The binder, a nanobody, covered a patch of helices and adjoining loops on a TetR family transcriptional regulator from Junduvirus, a surface mixing hydrophobic, polar and charged side chains.

Target sequence: MTPVSYTNLNKLLLIRDIQDIAKTYINDDRSCRWIWKNKIADVYHIGYVTFMNYISVPSINAKIDEAIAKRESLNTKFKY

Starting binder: EVQLVESGGGLVQAGGSLRLSCVASGITDFRHSLAWYRQPPGNERDWVATISVRRTDYADSVKGRFTVSRDNAKNTLYLQMNSLEPEDTATYYCWDFQSDIWGQGTLVTVSS

Modelled complex:
Amino acid sequence: MTPVSYTNLNKLLLIRDIQDIAKTYINDDRSCRWIWKNKIADVYHIGYVTFMNYISVPSINAKIDEAIAKRESLNTKFKY
Amino acid sequence: EVQLVESGGGLVQAGGSLRLSCVASGITDFRHSLAWYRQPPGNERDWVATISVRRTDYADSVKGRFTVSRDNAKNTLYLQMNSLEPEDTATYYCWDFQSDIWGQGTLVTVSS
Repeated sequence: MTPVSYTNLNKLLLIRDIQDIAKTYINDDRSCRWIWKNKIADVYHIGYVTFMNYISVPSINAKIDEAIAKRESLNTKFKY
Repeated sequence: EVQLVESGGGLVQAGGSLRLSCVASGITDFRHSLAWYRQPPGNERDWVATISVRRTDYADSVKGRFTVSRDNAKNTLYLQMNSLEPEDTATYYCWDFQSDIWGQGTLVTVSS
């Protein structure tokens, strides 16, 4: 087990931000590649494959809540 | 409401071919961006391919081997998989970007 629970949380928060942006630009005429190129790539510096994997992560808020709970559990574990 | 149902999965030998189908219901105009994802055993879902009105896009690992297409008359998305490798073993899902609806998945097992 790595002590990177904080790093995982930061990644999940980033993923949620990207999902929220993608949802803002969803319509019948815009492709996922258009959204990535015009709204994501220059701001977040991620490639198209990473973008496609991020926008499809299910239950992002539940995953964030789980990561917060894990971080709190680790902090409690080191209290004697 | 949009519903997606995948089919066509099964066991295939390495080097073989398989065609997956994703039948969409509740869509009258198939202009949505649709995608295939796959989830290898014990791993996260990974993007495979996307089809929109004007373009198709593929993950590097499947370029030249997989082809995505659609038949608007049947409201069906296809994934033609050629030159299959054991690392292509996964549950394959279709996903509609606009509605954020997933299918239930269809299992593909590629034996060596």

All structures were modelled, and each effect came from comparing predicted interfaces, not from measurement. Numbering runs sequentially along each chain, without an antibody scheme, and all mutations were in the binder.

## Round 1: positions 54 and 57

R54->S and D57->T changed CDR2. R54 had no steady contact, while D57 lay against target R33 and Y48, forming a salt bridge with the arginine. The pair severely impaired predicted binding, so the starting sequence remained the working design. No reliable pose emerged, plausibly because threonine cannot supply that charge pairing.

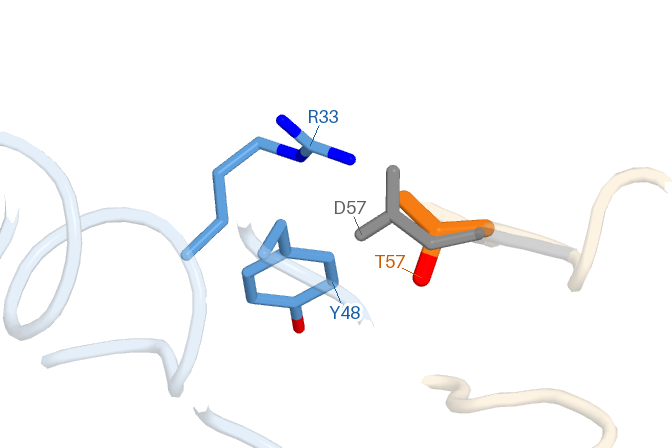
D57->T overlaid on the earlier pose near target R33 and Y48, with the old side chain gray, the new one orange and target residues blue. These views use one predicted model apiece and draw its polar contacts as dashes; the text counts only contacts that most of the models share.

## Round 2: positions 55 and 97

R55->K replaced an arginine resting against the like-charged target R33. F97->L replaced a CDR3 ring nestled among target A22, I26, C32, I35 and I55. Against the working design, the variant lost on predicted affinity. K55 kept the charge conflict, and L97 reached only target I26, suggesting that leucine underfilled this hydrophobic pocket.

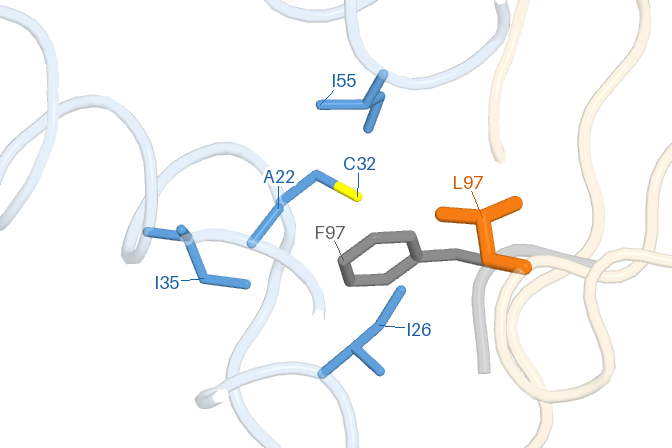
F97->L with target A22, I26, C32, I35 and I55.

## Round 3: positions 52 and 97

S52->T enlarged a CDR2 residue touching target S31, and F97->Y added a hydroxyl to the pocket ring. Introducing both lowered predicted binding sharply. The model could not place the binder with confidence. A hydroxyl may be costly in such nonpolar surroundings, though threonine could also have contributed.

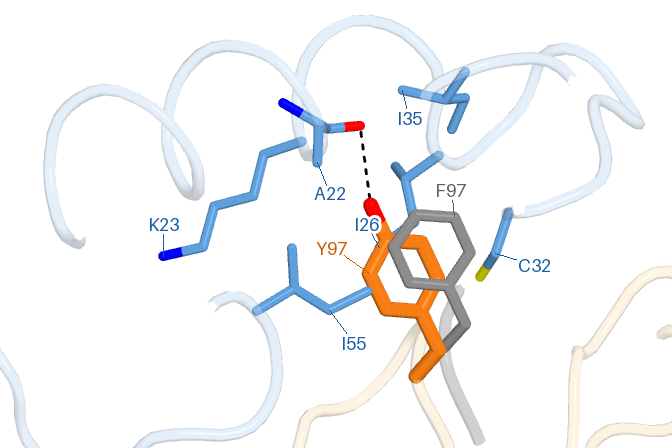
F97->Y with target A22, K23, I26, C32, I35 and I55.

## Round 4: positions 33 and 98

S33->P changed a CDR1 serine that grazed target R30, S31 and C32. Q98->R replaced a glutamine that touched target I26 and hydrogen-bonded to the backbone of target N27. The computed result was a loss in affinity. P33 met target I26 and C32, and R98 formed a salt bridge with target D28. However, binder F97 lost target C32 and I35, and binder Y37 lost its hydrogen bond to target S56, perhaps outweighing those gains.

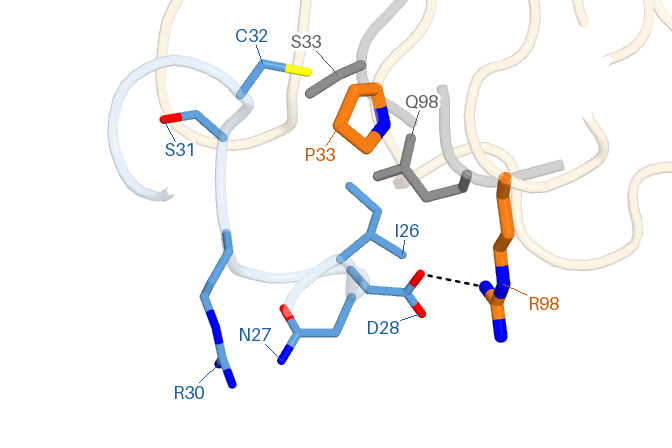
S33->P and Q98->R with target I26, N27, D28 and R30 to C32.

## Round 5: positions 33 and 97

S33->R put a long, charged side chain in place of the lightly engaged serine, and F97->I removed the pocket ring. Carrying both, the modelled complex appeared far less stable than the working design. Its pose was uncertain. Arginine may have crowded the target loop, or isoleucine left the pocket partly empty.

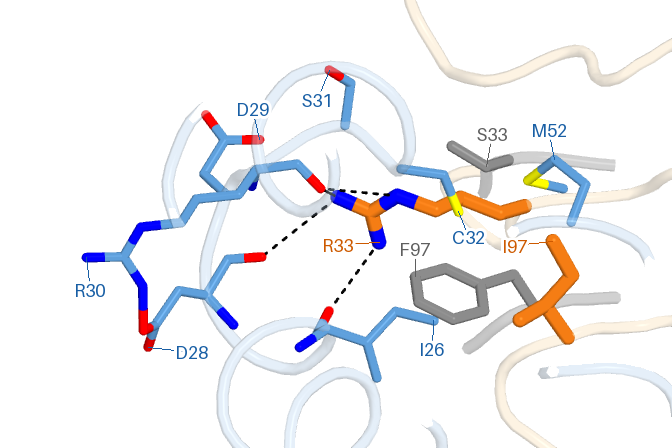
F97->I and S33->R with target I26, D28 to C32 and M52.

## Round 6: positions 57 and 95

D57->Q neutralized the partner of target R33, and W95->M replaced a tryptophan lying on target I55 and S56. With these in place, the binder was predicted to bind much more loosely. No dependable arrangement was found. Losing the salt bridge, the broad aromatic face or both could explain this.

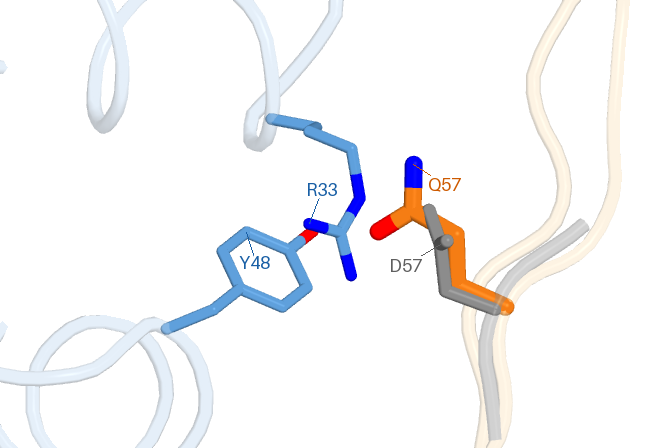
D57->Q overlaid on the earlier pose near target R33 and Y48.

## Round 7: positions 52 and 97

S52->A removed the hydroxyl beside target S31, and F97->G removed the entire side chain from the pocket. Together they greatly impaired predicted binding. The model settled on no clear pose, consistent with a vacated pocket and a more flexible CDR3.

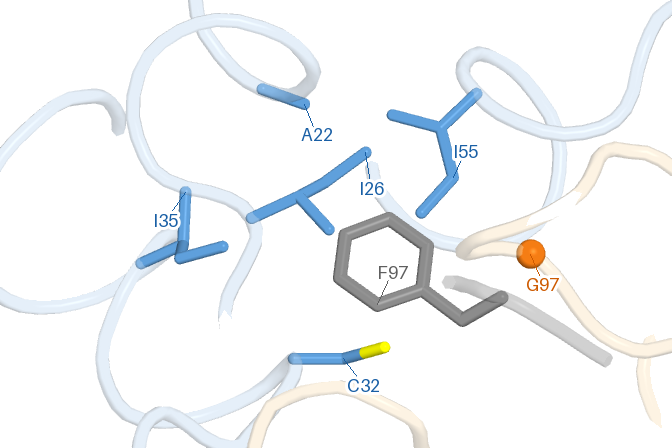
F97->G overlaid on the earlier pose near target A22, I26, C32, I35 and I55.

## Round 8: positions 52 and 97

S52->A, again beside target S31, now came with F97->W, a larger ring for the pocket. This variant lost to the working design on predicted affinity. A52 only brushed target S31, while W97 retained all of phenylalanine's partners. The loss was milder than in round 7, which differed only at 97, so tryptophan suited the site better than glycine. The remaining deficit could have come from either mutation.

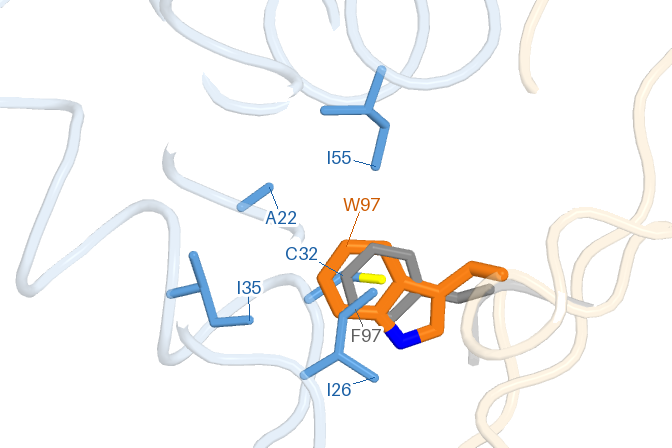
F97->W with target A22, I26, C32, I35 and I55.

## Round 9: positions 55 and 57

R55->G and D57->W replaced both the positive and the negative neighbor of target R33. Introducing them lowered predicted binding drastically. No credible pose remained. Any relief from repulsion was probably outweighed by exchanging the salt bridge for a bulky ring.

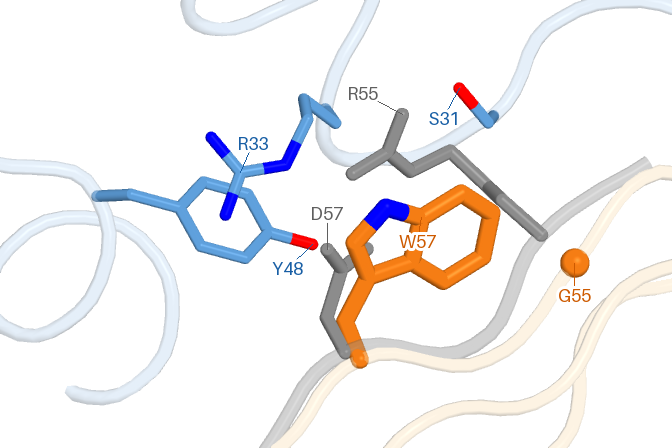
D57->W and R55->G overlaid on the earlier pose near target S31, R33 and Y48.

## Round 10: positions 55 and 100

R55->S removed the positive charge beside target R33, and D100->N neutralized a CDR3 residue with no steady contact. The model indicated a gain in affinity, and this became the working design. S55 only skimmed target S31, while N100 hydrogen-bonded to the backbone of target V57. Binder D46 and W102 gained hydrogen bonds to target N53 and the S56 backbone, respectively. Reduced repulsion and added hydrogen bonding may both have helped.

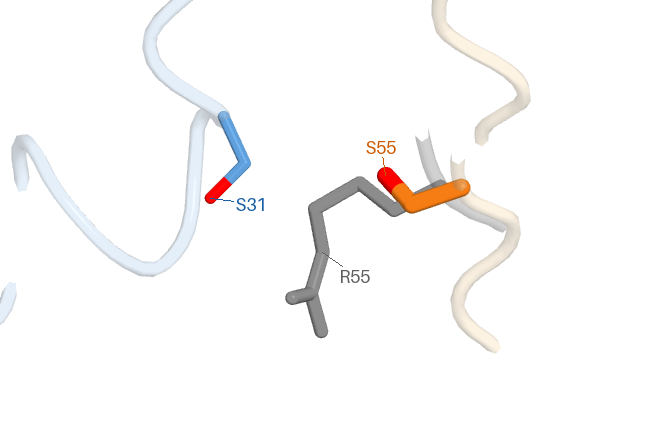
R55->S near target S31, with the old binder overlaid on the new pose.

## Round 11: positions 97 and 100

F97->Y returned tyrosine to the pocket, and N100->L replaced the amide bonded to target V57. The resulting complex was predicted to be much less stable than the working design. Y97 kept target I26, C32 and I35 but lost A22 and I55, and L100 merely grazed target I26. Poorer pocket fit and the missing hydrogen bond were both plausible causes.

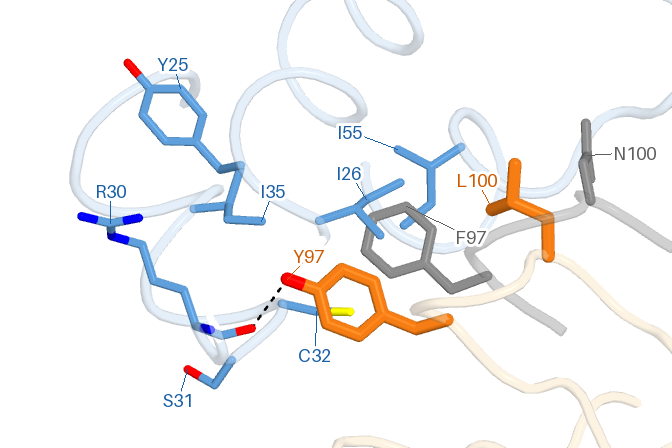
F97->Y and N100->L with target Y25, I26, R30 to C32, I35 and I55.

## Round 12: positions 33 and 55

S33->G changed a serine that now lacked steady contacts, and S55->V changed one skimming target S31. With both, the binder was expected to bind more loosely. It took a different pose, with the G33 backbone hydrogen-bonded to target D20 and V55 against target I21, V43 and Y44. Valine may have favored another hydrophobic patch, but the shift obscured each mutation's role.

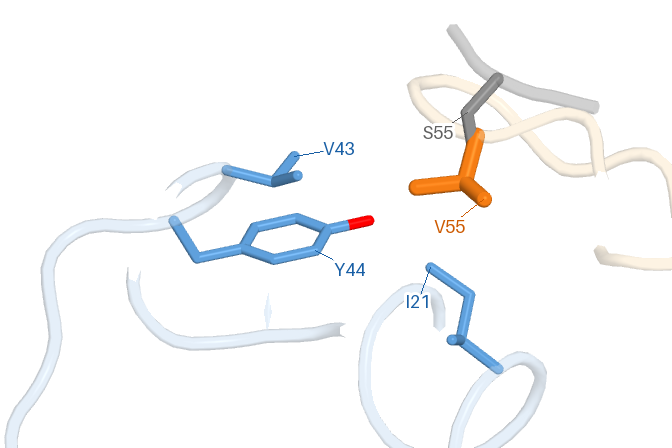
S55->V near target I21, V43 and Y44, with the old binder overlaid on the new pose.

## Round 13: positions 34 and 98

L34->M changed a CDR1 residue without steady target contact, and Q98->K replaced a glutamine by now only brushing target I26. The pair improved predicted binding and was carried forward. M34 also made no steady contact, while K98 rested against target I26. Lysine's hydrocarbon stem may have helped, although an indirect effect of methionine was possible.

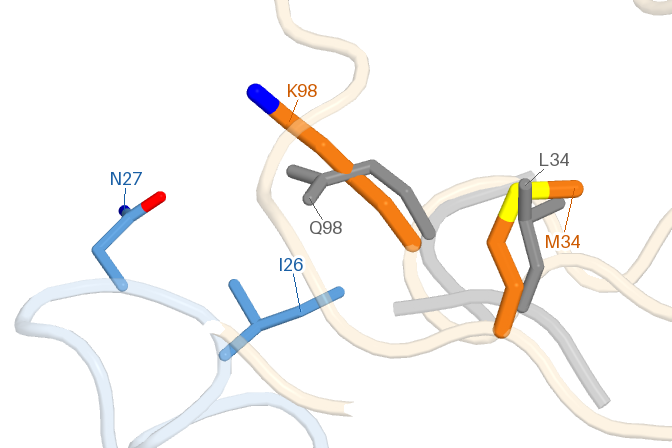
Q98->K and L34->M with target I26 and N27.

## Round 14: positions 57 and 100

D57->G removed the aspartate paired with target R33 and now also hydrogen-bonded to target Y48. N100->L removed the amide bonded to target V57. The variant fell far behind the working design on predicted affinity. It had no trustworthy pose, probably because polar anchors were lost from both CDR2 and CDR3.

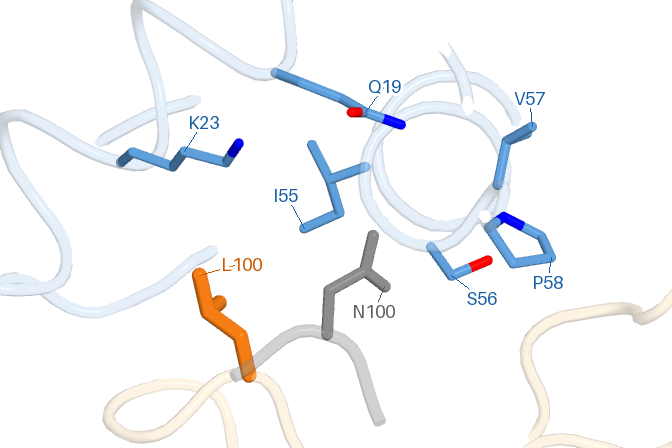
N100->L with target Q19, K23 and I55 to P58.

## Round 15: positions 33 and 50

S33->N lengthened the serine grazing target R30 to C32, and T50->V replaced a threonine loosely touching target C32, Y48 and M52. Introducing both raised predicted binding, giving a new working design. N33 hydrogen-bonded to the backbone of target R30 and C32 and lay against S31 and C32, while V50 packed against target M52. Binder F97 lost target C32, but an amide facing backbone and a nonpolar group facing methionine apparently more than compensated.

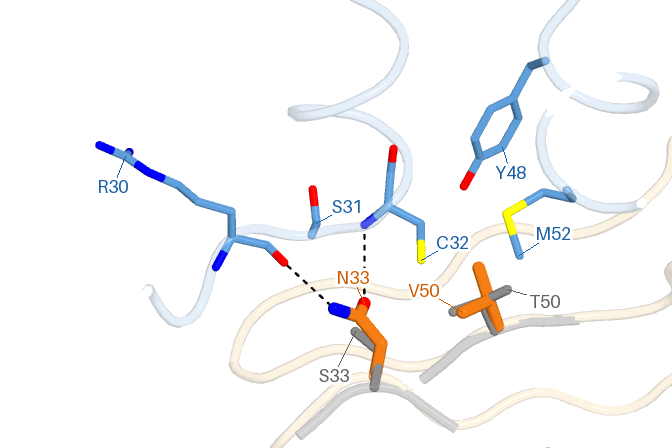
S33->N and T50->V with target R30 to C32, Y48 and M52.

## Round 16: positions 97 and 100

F97->Y altered the ring contacting target A22, I26, I35 and I55, while N100->E replaced the amide bonded to target V57 with an acid. The prediction was a large loss in affinity. E100 formed a salt bridge with target K23, but Y97 traded target A22 and I35 for C32 and M52. Binder N33 and Y37 lost hydrogen bonds to target C32 and S56, respectively, suggesting a wider disturbance.

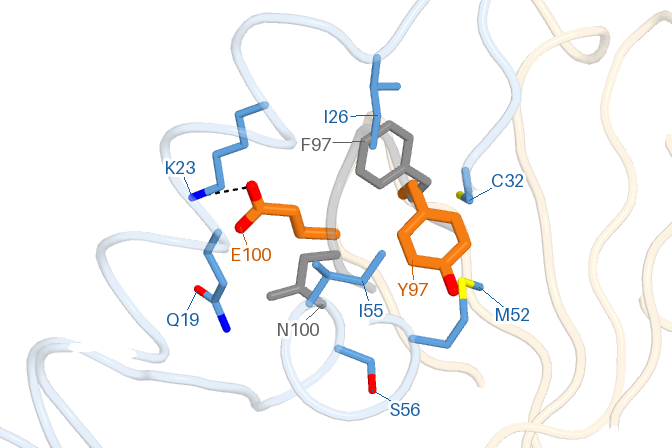
F97->Y and N100->E with target Q19, K23, I26, C32, M52, I55 and S56.

## What the target favored

The best design came from round 15. It carried S33->N, L34->M, T50->V, R55->S, Q98->K and D100->N, and its confidently modelled interface was predicted to be far better than the start.

Final binder: EVQLVESGGGLVQAGGSLRLSCVASGITDFRHNMAWYRQPPGNERDWVAVISVRSTDYADSVKGRFTVSRDNAKNTLYLQMNSLEPEDTATYYCWDFKSNIWGQGTLVTVSS

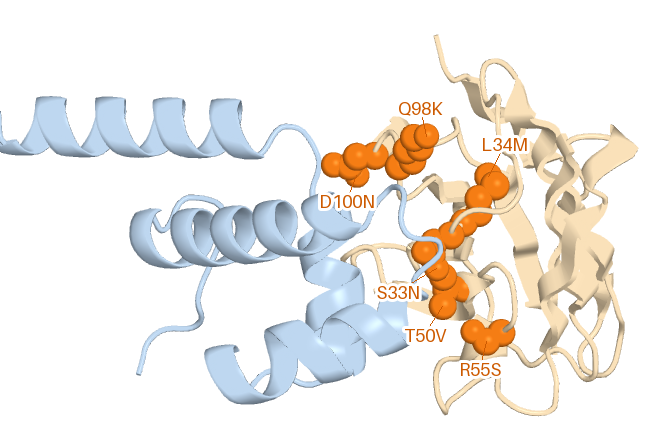
The final complex, with the target pale blue, the binder pale orange and side chains differing from the start as orange spheres.

Mutations came in pairs, so individual preferences remain inferences. The predictions favored phenylalanine at binder 97, among target A22, I26, I35 and I55, and aspartate at 57, facing target R33 and Y48. Every variant replacing either fared worse. The binder's aromatic Y37, W47, W95 and W102 covered the target helix from Y48 to S56, though only W95 was tested.

Around that core, the predictions favored asparagines at binder 33 and 100 to bond with target backbone, valine at 50 against target M52, lysine at 98 along target I26, and serines at 52 and 55 near target S31. They argued against a smaller, larger or hydroxylated side chain at 97, a neutral one at 57, positive charge at 55, and new salt bridges gained at the expense of existing packing and hydrogen bonds.